The target is a signal peptide and transmembrane protein from Pirellulaceae, possibly a single domain of it.

Target sequence: MWQFQDFAAPTPGAARDQSAGQCYTAHWNADGHDWVCHTAGGSNGISFGDPDGSLHVSLLPVGDDTLPVATEQSIRGDVWNVTLPQGDSQYSLRLALRVIEATETRLVIEPTLSIQTLLLDTHPTLDLTALGDCGAIFDEGDTLGDGSPPISTVKLHGETGSIAVLLAPTDAPFTTDLRREGHLQLRLFGEFLEKGVIRKARPWIVLDRSKQGISESELQAYLKRLGETPLPLTA

Starting nanobody, numbered sequentially along the chain: QVQLQESGGGLVQPGGSLRLSCAASGSDDRLLLTGWYRQPPGKQREWVATIYSFGVPYYADSVKGRFAISRDNAKNTVYLQMNDLKPEDTAVYYCNAKGRYSRSWGQGTQVTVSS

Predicted complex (target, then binder):
Amino acid sequence: MWQFQDFAAPTPGAARDQSAGQCYTAHWNADGHDWVCHTAGGSNGISFGDPDGSLHVSLLPVGDDTLPVATEQSIRGDVWNVTLPQGDSQYSLRLALRVIEATETRLVIEPTLSIQTLLLDTHPTLDLTALGDCGAIFDEGDTLGDGSPPISTVKLHGETGSIAVLLAPTDAPFTTDLRREGHLQLRLFGEFLEKGVIRKARPWIVLDRSKQGISESELQAYLKRLGETPLPLTA
Amino acid sequence: QVQLQESGGGLVQPGGSLRLSCAASGSDDRLLLTGWYRQPPGKQREWVATIYSFGVPYYADSVKGRFAISRDNAKNTVYLQMNDLKPEDTAVYYCNAKGRYSRSWGQGTQVTVSS
């Protein structure tokens, strides 16, 4: 179950963005291992993974862009929710982070991301990123990002473990694969967002600390489950 | 590419204190987390502490309550305050930073705890 975390030790000095004074955090303990997530919004985005950062996934603004400031969190069942209202930013973001599976060695999560804008002529983007350790490699046989046909899975495997992203048919055509050697990067959204329209993305992310990694049969089983899971009507 | 420079290592008696520094330069606006690792003599490198860009710290069980990780965003520097040092803390200490597009290691600084 997600639990809120309260850190008594303050950050010395400001963070890199103007929202450094308030950070929303939660953790999920599975058999003695904590899986952690946290954000304040801004230029450093939203983070998930191991506490030491060895398996670490981020949702980041693209380039010099910034996320709106996070103002609220809640836990409802297996879902950690964060609200990032638009304010002076280009769009608002809502995150609903559901745990699909959690063990000491594996975390499977469903971040449902909802964006909306009060502006005309916006093209919001958000990058799902992960850096592998030296020598980390992608699975052979999937399409590469550059305008190629839609991808359904991306897996990066290295010495510290494996990270995989799964995209259902409702997400794959709207996701650009920008991977580079040892660096997972998937660009979400990017199409024109009409004022007042809510657009959603819902990848599944698998983090695995084992040396065996995530097998192809496991990836295909998760992809099937993802495809059978209805997209929530509300965020 | 982020470049990291450790400093602050040295020889100290058991029960003493040291403060390590890890100064980052280059594309520092892109750092997401910075951590300290150590390699004791004849052993594998092990995690000590990590601080995320939001100021959230995490510690290995062996150092909780004795070590404190912190950051100074103005100086682009991460510190490891090491208190109540024990002979078992003797190691080469490395900082590691992960940004959006790269991971970097420092060259290491020796900490020796000996009477």

All structures, and the effect of every mutation, are inferred from computer predictions rather than measured.

Q: What does Y58E, in the nanobody's CDR2, do to predicted affinity for the target?

A: It reduces it, so the starting design remains the parent sequence. Tyr58 rests against target Val36 and Pro51. Glutamate keeps the Pro51 contact and hydrogen-bonds to target His27 and His38, but lets go of Val36. The new bonds apparently do not repay the loss of the ring.

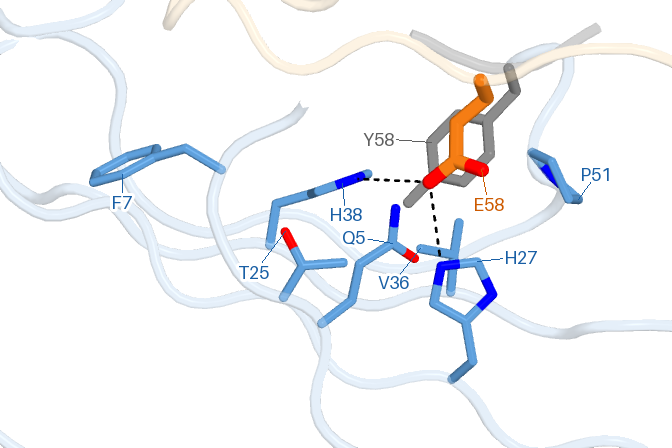
Y58E near target His27, Val36, His38 and Pro51, with the old side chain gray, the new one orange and the target's residues blue. Only one of the repeated predictions is pictured each time, with dashes for its possible hydrogen bonds; only those that persist from model to model count as bonds in the text.

Q: Relative to the parent sequence, would L32K in CDR1 be expected to raise or lower binding?

A: Lower it sharply, most likely, and the mutation is dropped. Leu32 lies against target His56 and Leu60, whereas the lysine variant cannot be placed reliably on the target. A charge probably suits this partly hydrophobic patch poorly.

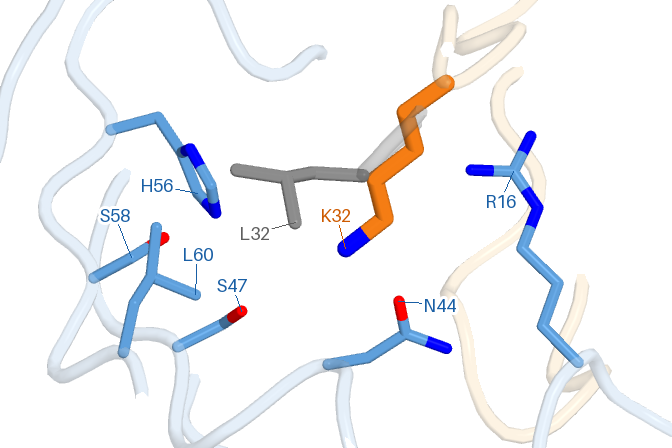
L32K laid onto the parent's pose, near target His56, Ser58 and Leu60.

Q: Is F54S in CDR2 a predicted gain, loss or neutral change for binding?

A: A gain, and it joins the parent sequence. Phe54 presses against target Cys23, His38, Thr39, Ala40 and Asn44, while serine only grazes Cys23, His38 and Asn44. The contacts alone do not explain the gain, though the ring may crowd this spot.

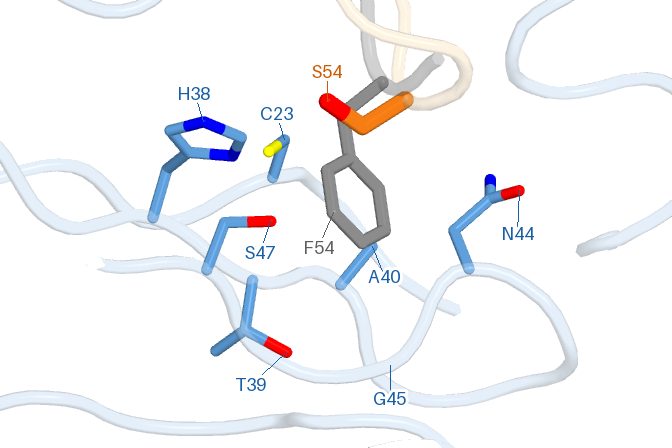
F54S beside target Cys23, His38, Ala40 and Asn44.

Q: How does T50I in CDR2 affect modelled affinity?

A: It reduces it greatly and is not kept. Thr50 sits against target Asp52 and hydrogen-bonds to its backbone. Isoleucine is also branched but larger and without a hydroxyl, which may be why no dependable complex emerges.

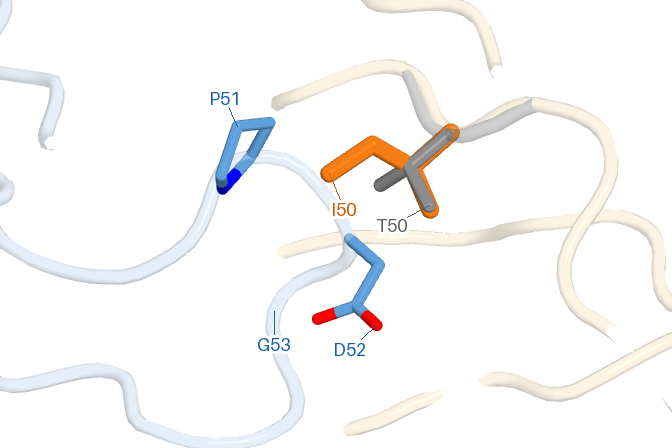
T50I laid onto the parent's pose, near target Pro51, Asp52 and Gly53.

Q: Should L32G be expected to strengthen or weaken binding?

A: Weaken it severely, most likely, so Leu32 stays. In the current parent sequence it contacts target Leu60, and with glycine the binding position becomes uncertain. Removing the side chain presumably leaves that hydrophobic surface uncovered and may loosen CDR1.

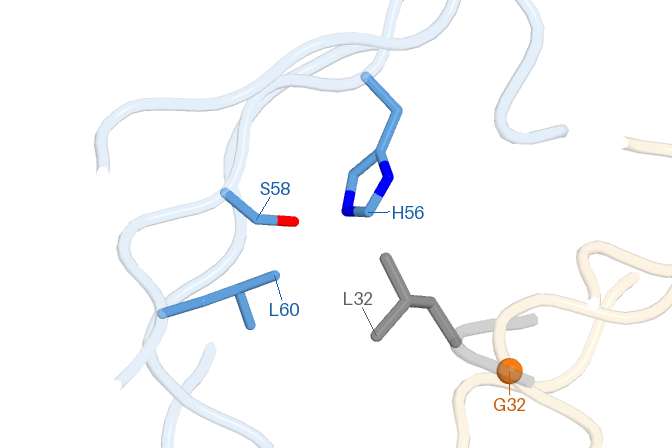
L32G laid onto the parent's pose, near target His56, Ser58 and Leu60.

Q: Does Y58L count as a gain, a loss or neutral in the predictions?

A: A large loss, and it is discarded. Tyr58 now lies against target Val36, His38 and Pro51, and the leucine variant finds no convincing placement. Since glutamate also falls short, the site seems to favor tyrosine's flat ring and polar tip over hydrophobicity alone.

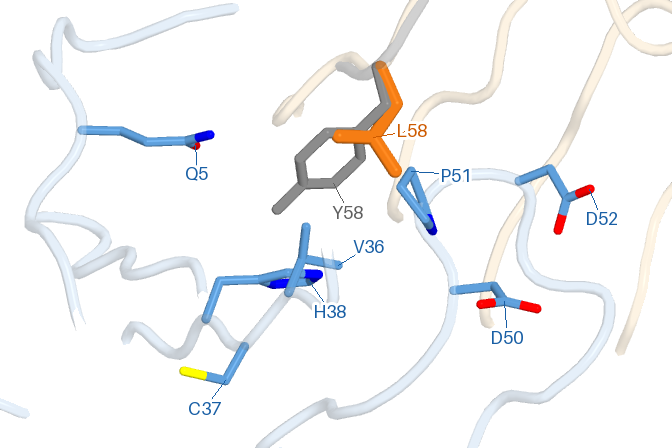
Y58L laid onto the parent's pose, near target Val36, His38 and Pro51.

Q: What do Y52V and P57T, made together in CDR2, do to predicted affinity?

A: They reduce it steeply, and neither is kept. Tyr52 lies against target His38 and His56 and hydrogen-bonds to the backbone of Asp50, Pro51 and Gly53; valine retains only His38. Pro57 brushes target Pro10, while threonine makes no lasting contact. The nanobody shifts, its Thr50 losing target Asp52 and its Val56 losing target His38. The missing tyrosine is the likelier cause, but this step cannot separate the mutations.

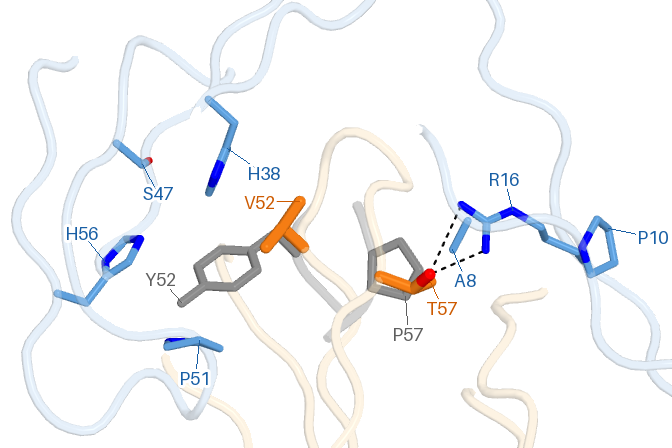
Y52V and P57T, with target Pro10, His38, Pro51 and His56.

Q: Against the parent sequence, is L32R expected to raise or lower binding?

A: Lower it by a wide margin, most likely, and it is set aside. Leucine's contact with target Leu60 gives way to a complex too uncertain to interpret. As with lysine, a long, charged side chain seems a poor partner for this surface.

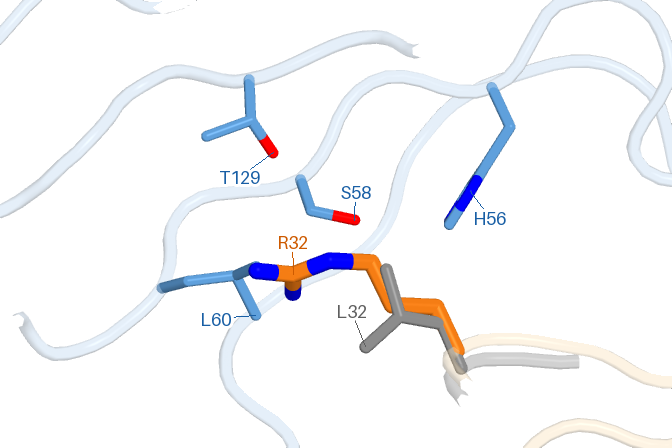
L32R laid onto the parent's pose, near target His56, Leu60 and Thr129.

Q: How would V56R in CDR2 be labelled for predicted binding: gain, loss or neutral?

A: A heavy loss, so Val56 remains. The valine nestles against target Cys23, Thr25 and His38, while the arginine variant has no trustworthy placement. The space may be too tight for arginine, or unable to satisfy its charge.

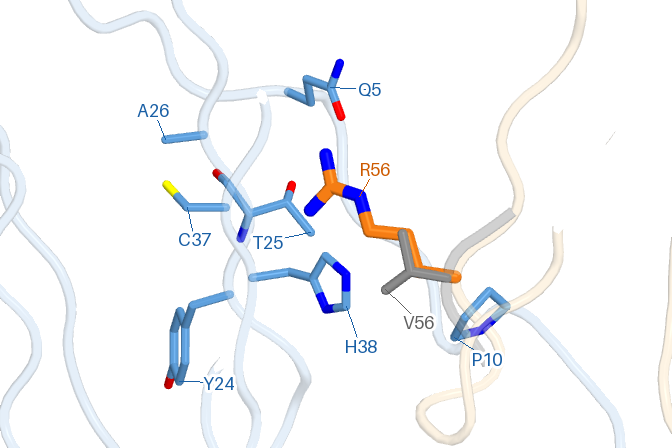
V56R laid onto the parent's pose, near target Thr25, Cys37 and His38.

Q: What happens to computed affinity with L32Y?

A: It falls, though less than with the other replacements here, and the parent sequence stands. Tyrosine keeps leucine's contact with target Leu60 and also reaches Leu131. The nanobody shifts, and its Arg30 gains a hydrogen bond to target Ser43. The ring may preserve some hydrophobic packing while being too bulky for the original fit.

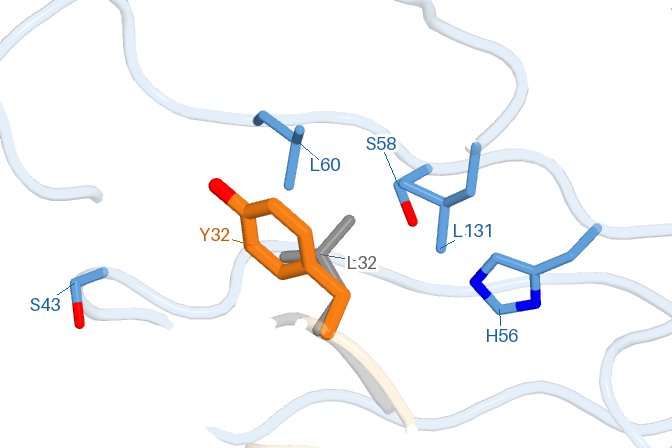
L32Y beside target His56, Leu60 and Leu131.

Q: Would Y52T be expected to raise or lower binding?

A: Lower it drastically, most likely, so Tyr52 is retained. The threonine variant yields no reliable complex. Although it has a hydroxyl, threonine is probably too short to rest on target His38 and His56 while reaching the backbone of Asp50, Pro51 and Gly53. This single mutation shows how much the prediction depends on Tyr52.

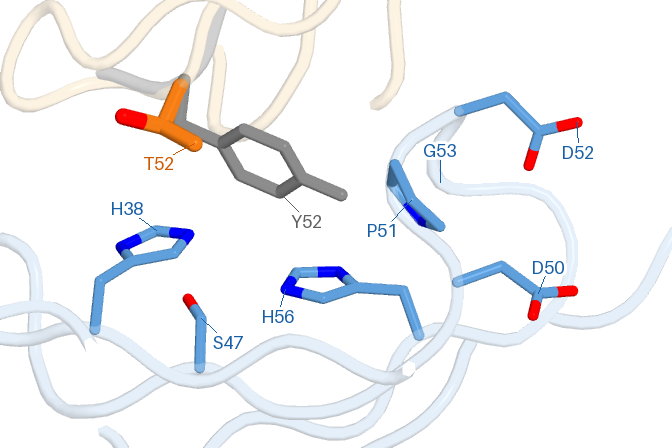
Y52T laid onto the parent's pose, near target His38, Asp50, Pro51, Gly53 and His56.

Q: Is the pairing of L33F in CDR1 with Y101N in CDR3 a predicted gain, loss or neutral change?

A: A large loss, and both are dropped. Phenylalanine keeps Leu33's contact with target His56 and adds Gly53, while nanobody Lys98 loses its hydrogen bond to the Gly53 backbone. Asparagine trades Tyr101's packing against target Arg180 and His183 for a hydrogen bond to Arg180. Crowding near Gly53, the lost tyrosine ring or both could be responsible.

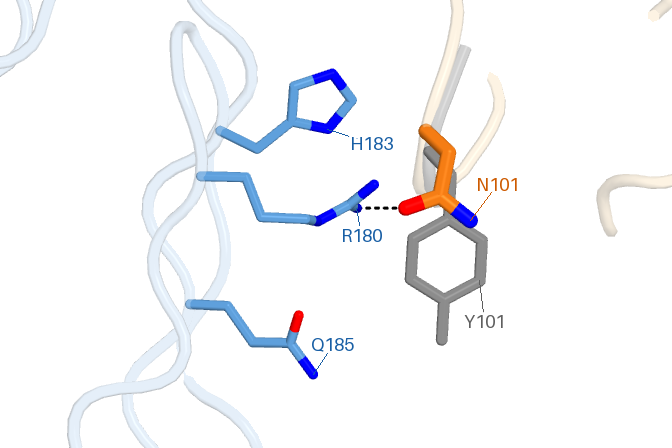
Y101N beside target Arg180, His183 and Gln185.

Q: What does R100E in CDR3 do to predicted affinity?

A: It raises it, and the variant becomes the parent sequence. Like arginine, glutamate lies against target Leu60 and hydrogen-bonds through its own backbone to His183. It also brings a negative charge near target Asp127, normally a drawback. Nanobody Arg30 gains a hydrogen bond to the backbone of target Pro61, so the benefit may be indirect; the local contacts do not explain it.

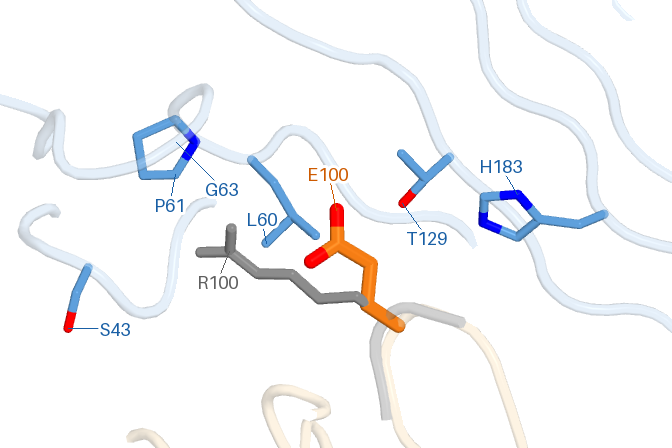
R100E beside target Leu60, Pro61 and His183.

Q: Are L31I in CDR1 and S54P in CDR2 together expected to raise or lower binding?

A: Raise it, most likely, and both are carried forward. Neither leucine nor isoleucine at 31 holds a steady target contact. Proline at 54 settles against target Cys23 and Asn44, which serine only skims. Nanobody Tyr58 exchanges packing on target His38 for a hydrogen bond, and nanobody Ser53 loses a backbone hydrogen bond to target Asn44. Proline may fill the spot compactly and stiffen the loop, but neither mutation is tested alone.

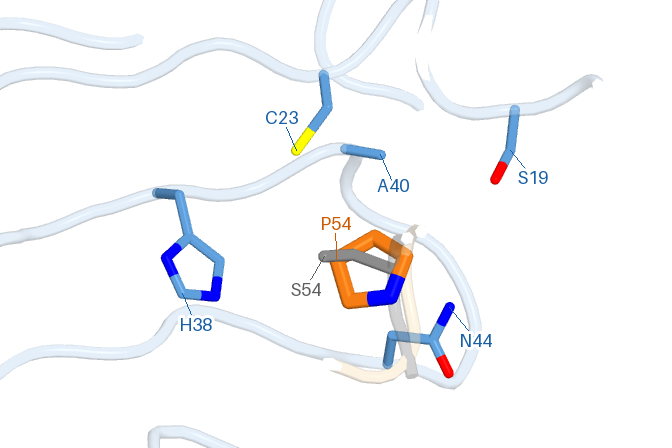
S54P beside target Cys23, His38 and Asn44.

Q: In the predictions, is L33G a gain, a loss or neutral?

A: About neutral, and the parent sequence keeps Leu33. Glycine gives up the contact with target His56. Nanobody Thr50 lets go of target Asp52, while nanobody Tyr37 and Lys98 hydrogen-bond to that residue's backbone, Lys98 now resting on target Gly53 instead of bonding to it. These rearrangements may offset the missing leucine.

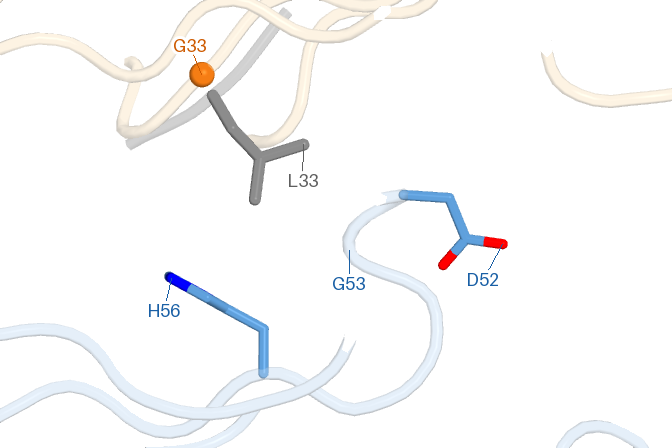
L33G beside target Asp52, Gly53 and His56.

Q: What do Y52L and Y101T together do to modelled affinity?

A: They reduce it greatly, and neither is adopted. Leucine at 52 keeps target His38 but loses His56 and the hydrogen bonds to the target backbone. Threonine at 101 only brushes target Leu131, Arg180 and His183, where tyrosine rests firmly on His183. Nanobody Tyr37 and Ser53 gain hydrogen bonds, while Pro54 loses target Asn44 and Tyr58 its bond to target His38. The result fits a need for Tyr52, though the share due to Y101T is unknown.

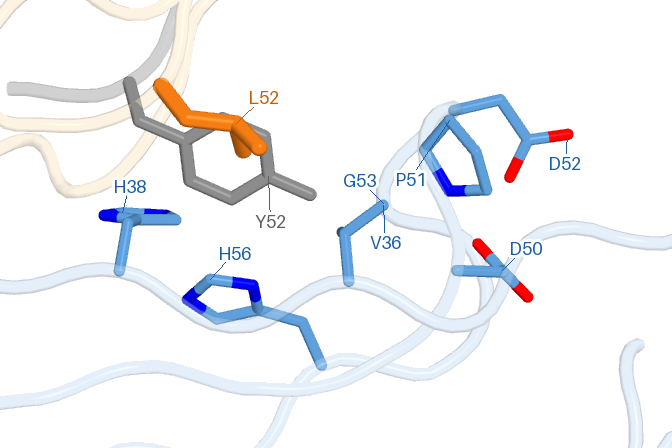
Y52L beside target His38, Asp50, Pro51, Gly53 and His56.

Q: Relative to the parent sequence, would R103S in CDR3 be expected to raise or lower binding?

A: Neither; it would likely leave binding about the same, and Arg103 stays. Arginine lies against target Leu131 and Asp133 and hydrogen-bonds to the backbone of Leu131 and Gly132, whereas serine scarcely reaches Leu131. Those contacts apparently add little.

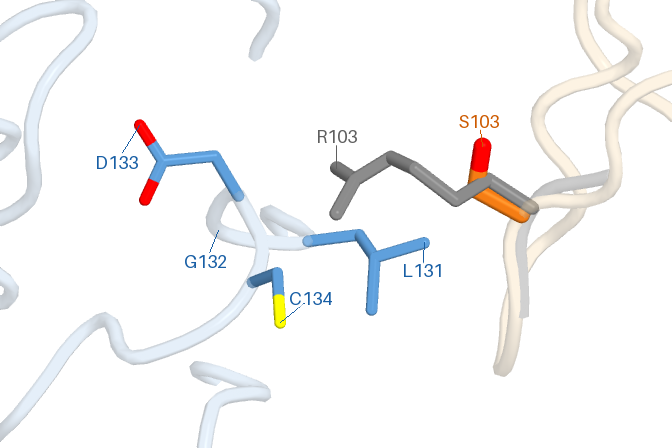
R103S beside target Leu131, Gly132 and Asp133.

The best design overall carries L31I, F54P (by way of serine) and R100E. Its modelled interface is confident, and it is predicted to bind far better than the starting nanobody.

Final sequence: QVQLQESGGGLVQPGGSLRLSCAASGSDDRILLTGWYRQPPGKQREWVATIYSPGVPYYADSVKGRFAISRDNAKNTVYLQMNDLKPEDTAVYYCNAKGEYSRSWGQGTQVTVSS

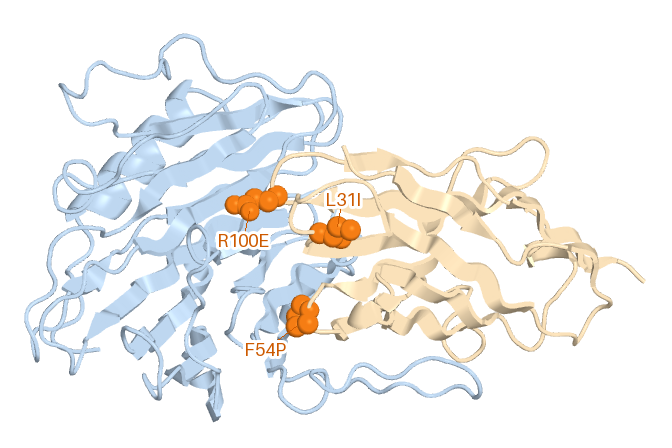
The final complex, with the target pale blue, the nanobody pale orange and the side chains that differ from the start as orange spheres.

The predictions favor an interface built around the nanobody's CDR2. They call for tyrosine at 52, covering target His38 and His56 and hydrogen-bonding to the backbone of Asp50, Pro51 and Gly53, and tyrosine at 58, against target Val36 and Pro51. They also favor a small hydroxyl-bearing residue at 50 beside target Asp52, a compact hydrophobic one at 56, and something small at 54, such as serine or proline. In CDR1, position 32 does best with a medium-sized aliphatic side chain against target Leu60. In CDR3, glutamate is preferred to arginine at 100, and Tyr101 is prudent to keep, although it is only ever changed alongside another residue. The side chains at 33 and 103 appear dispensable.

The changes to avoid, by these predictions, are positive charge at 32 or 56, glycine or tyrosine at 32, isoleucine at 50, phenylalanine at 54, and replacing the aromatic ring at 52 or 58.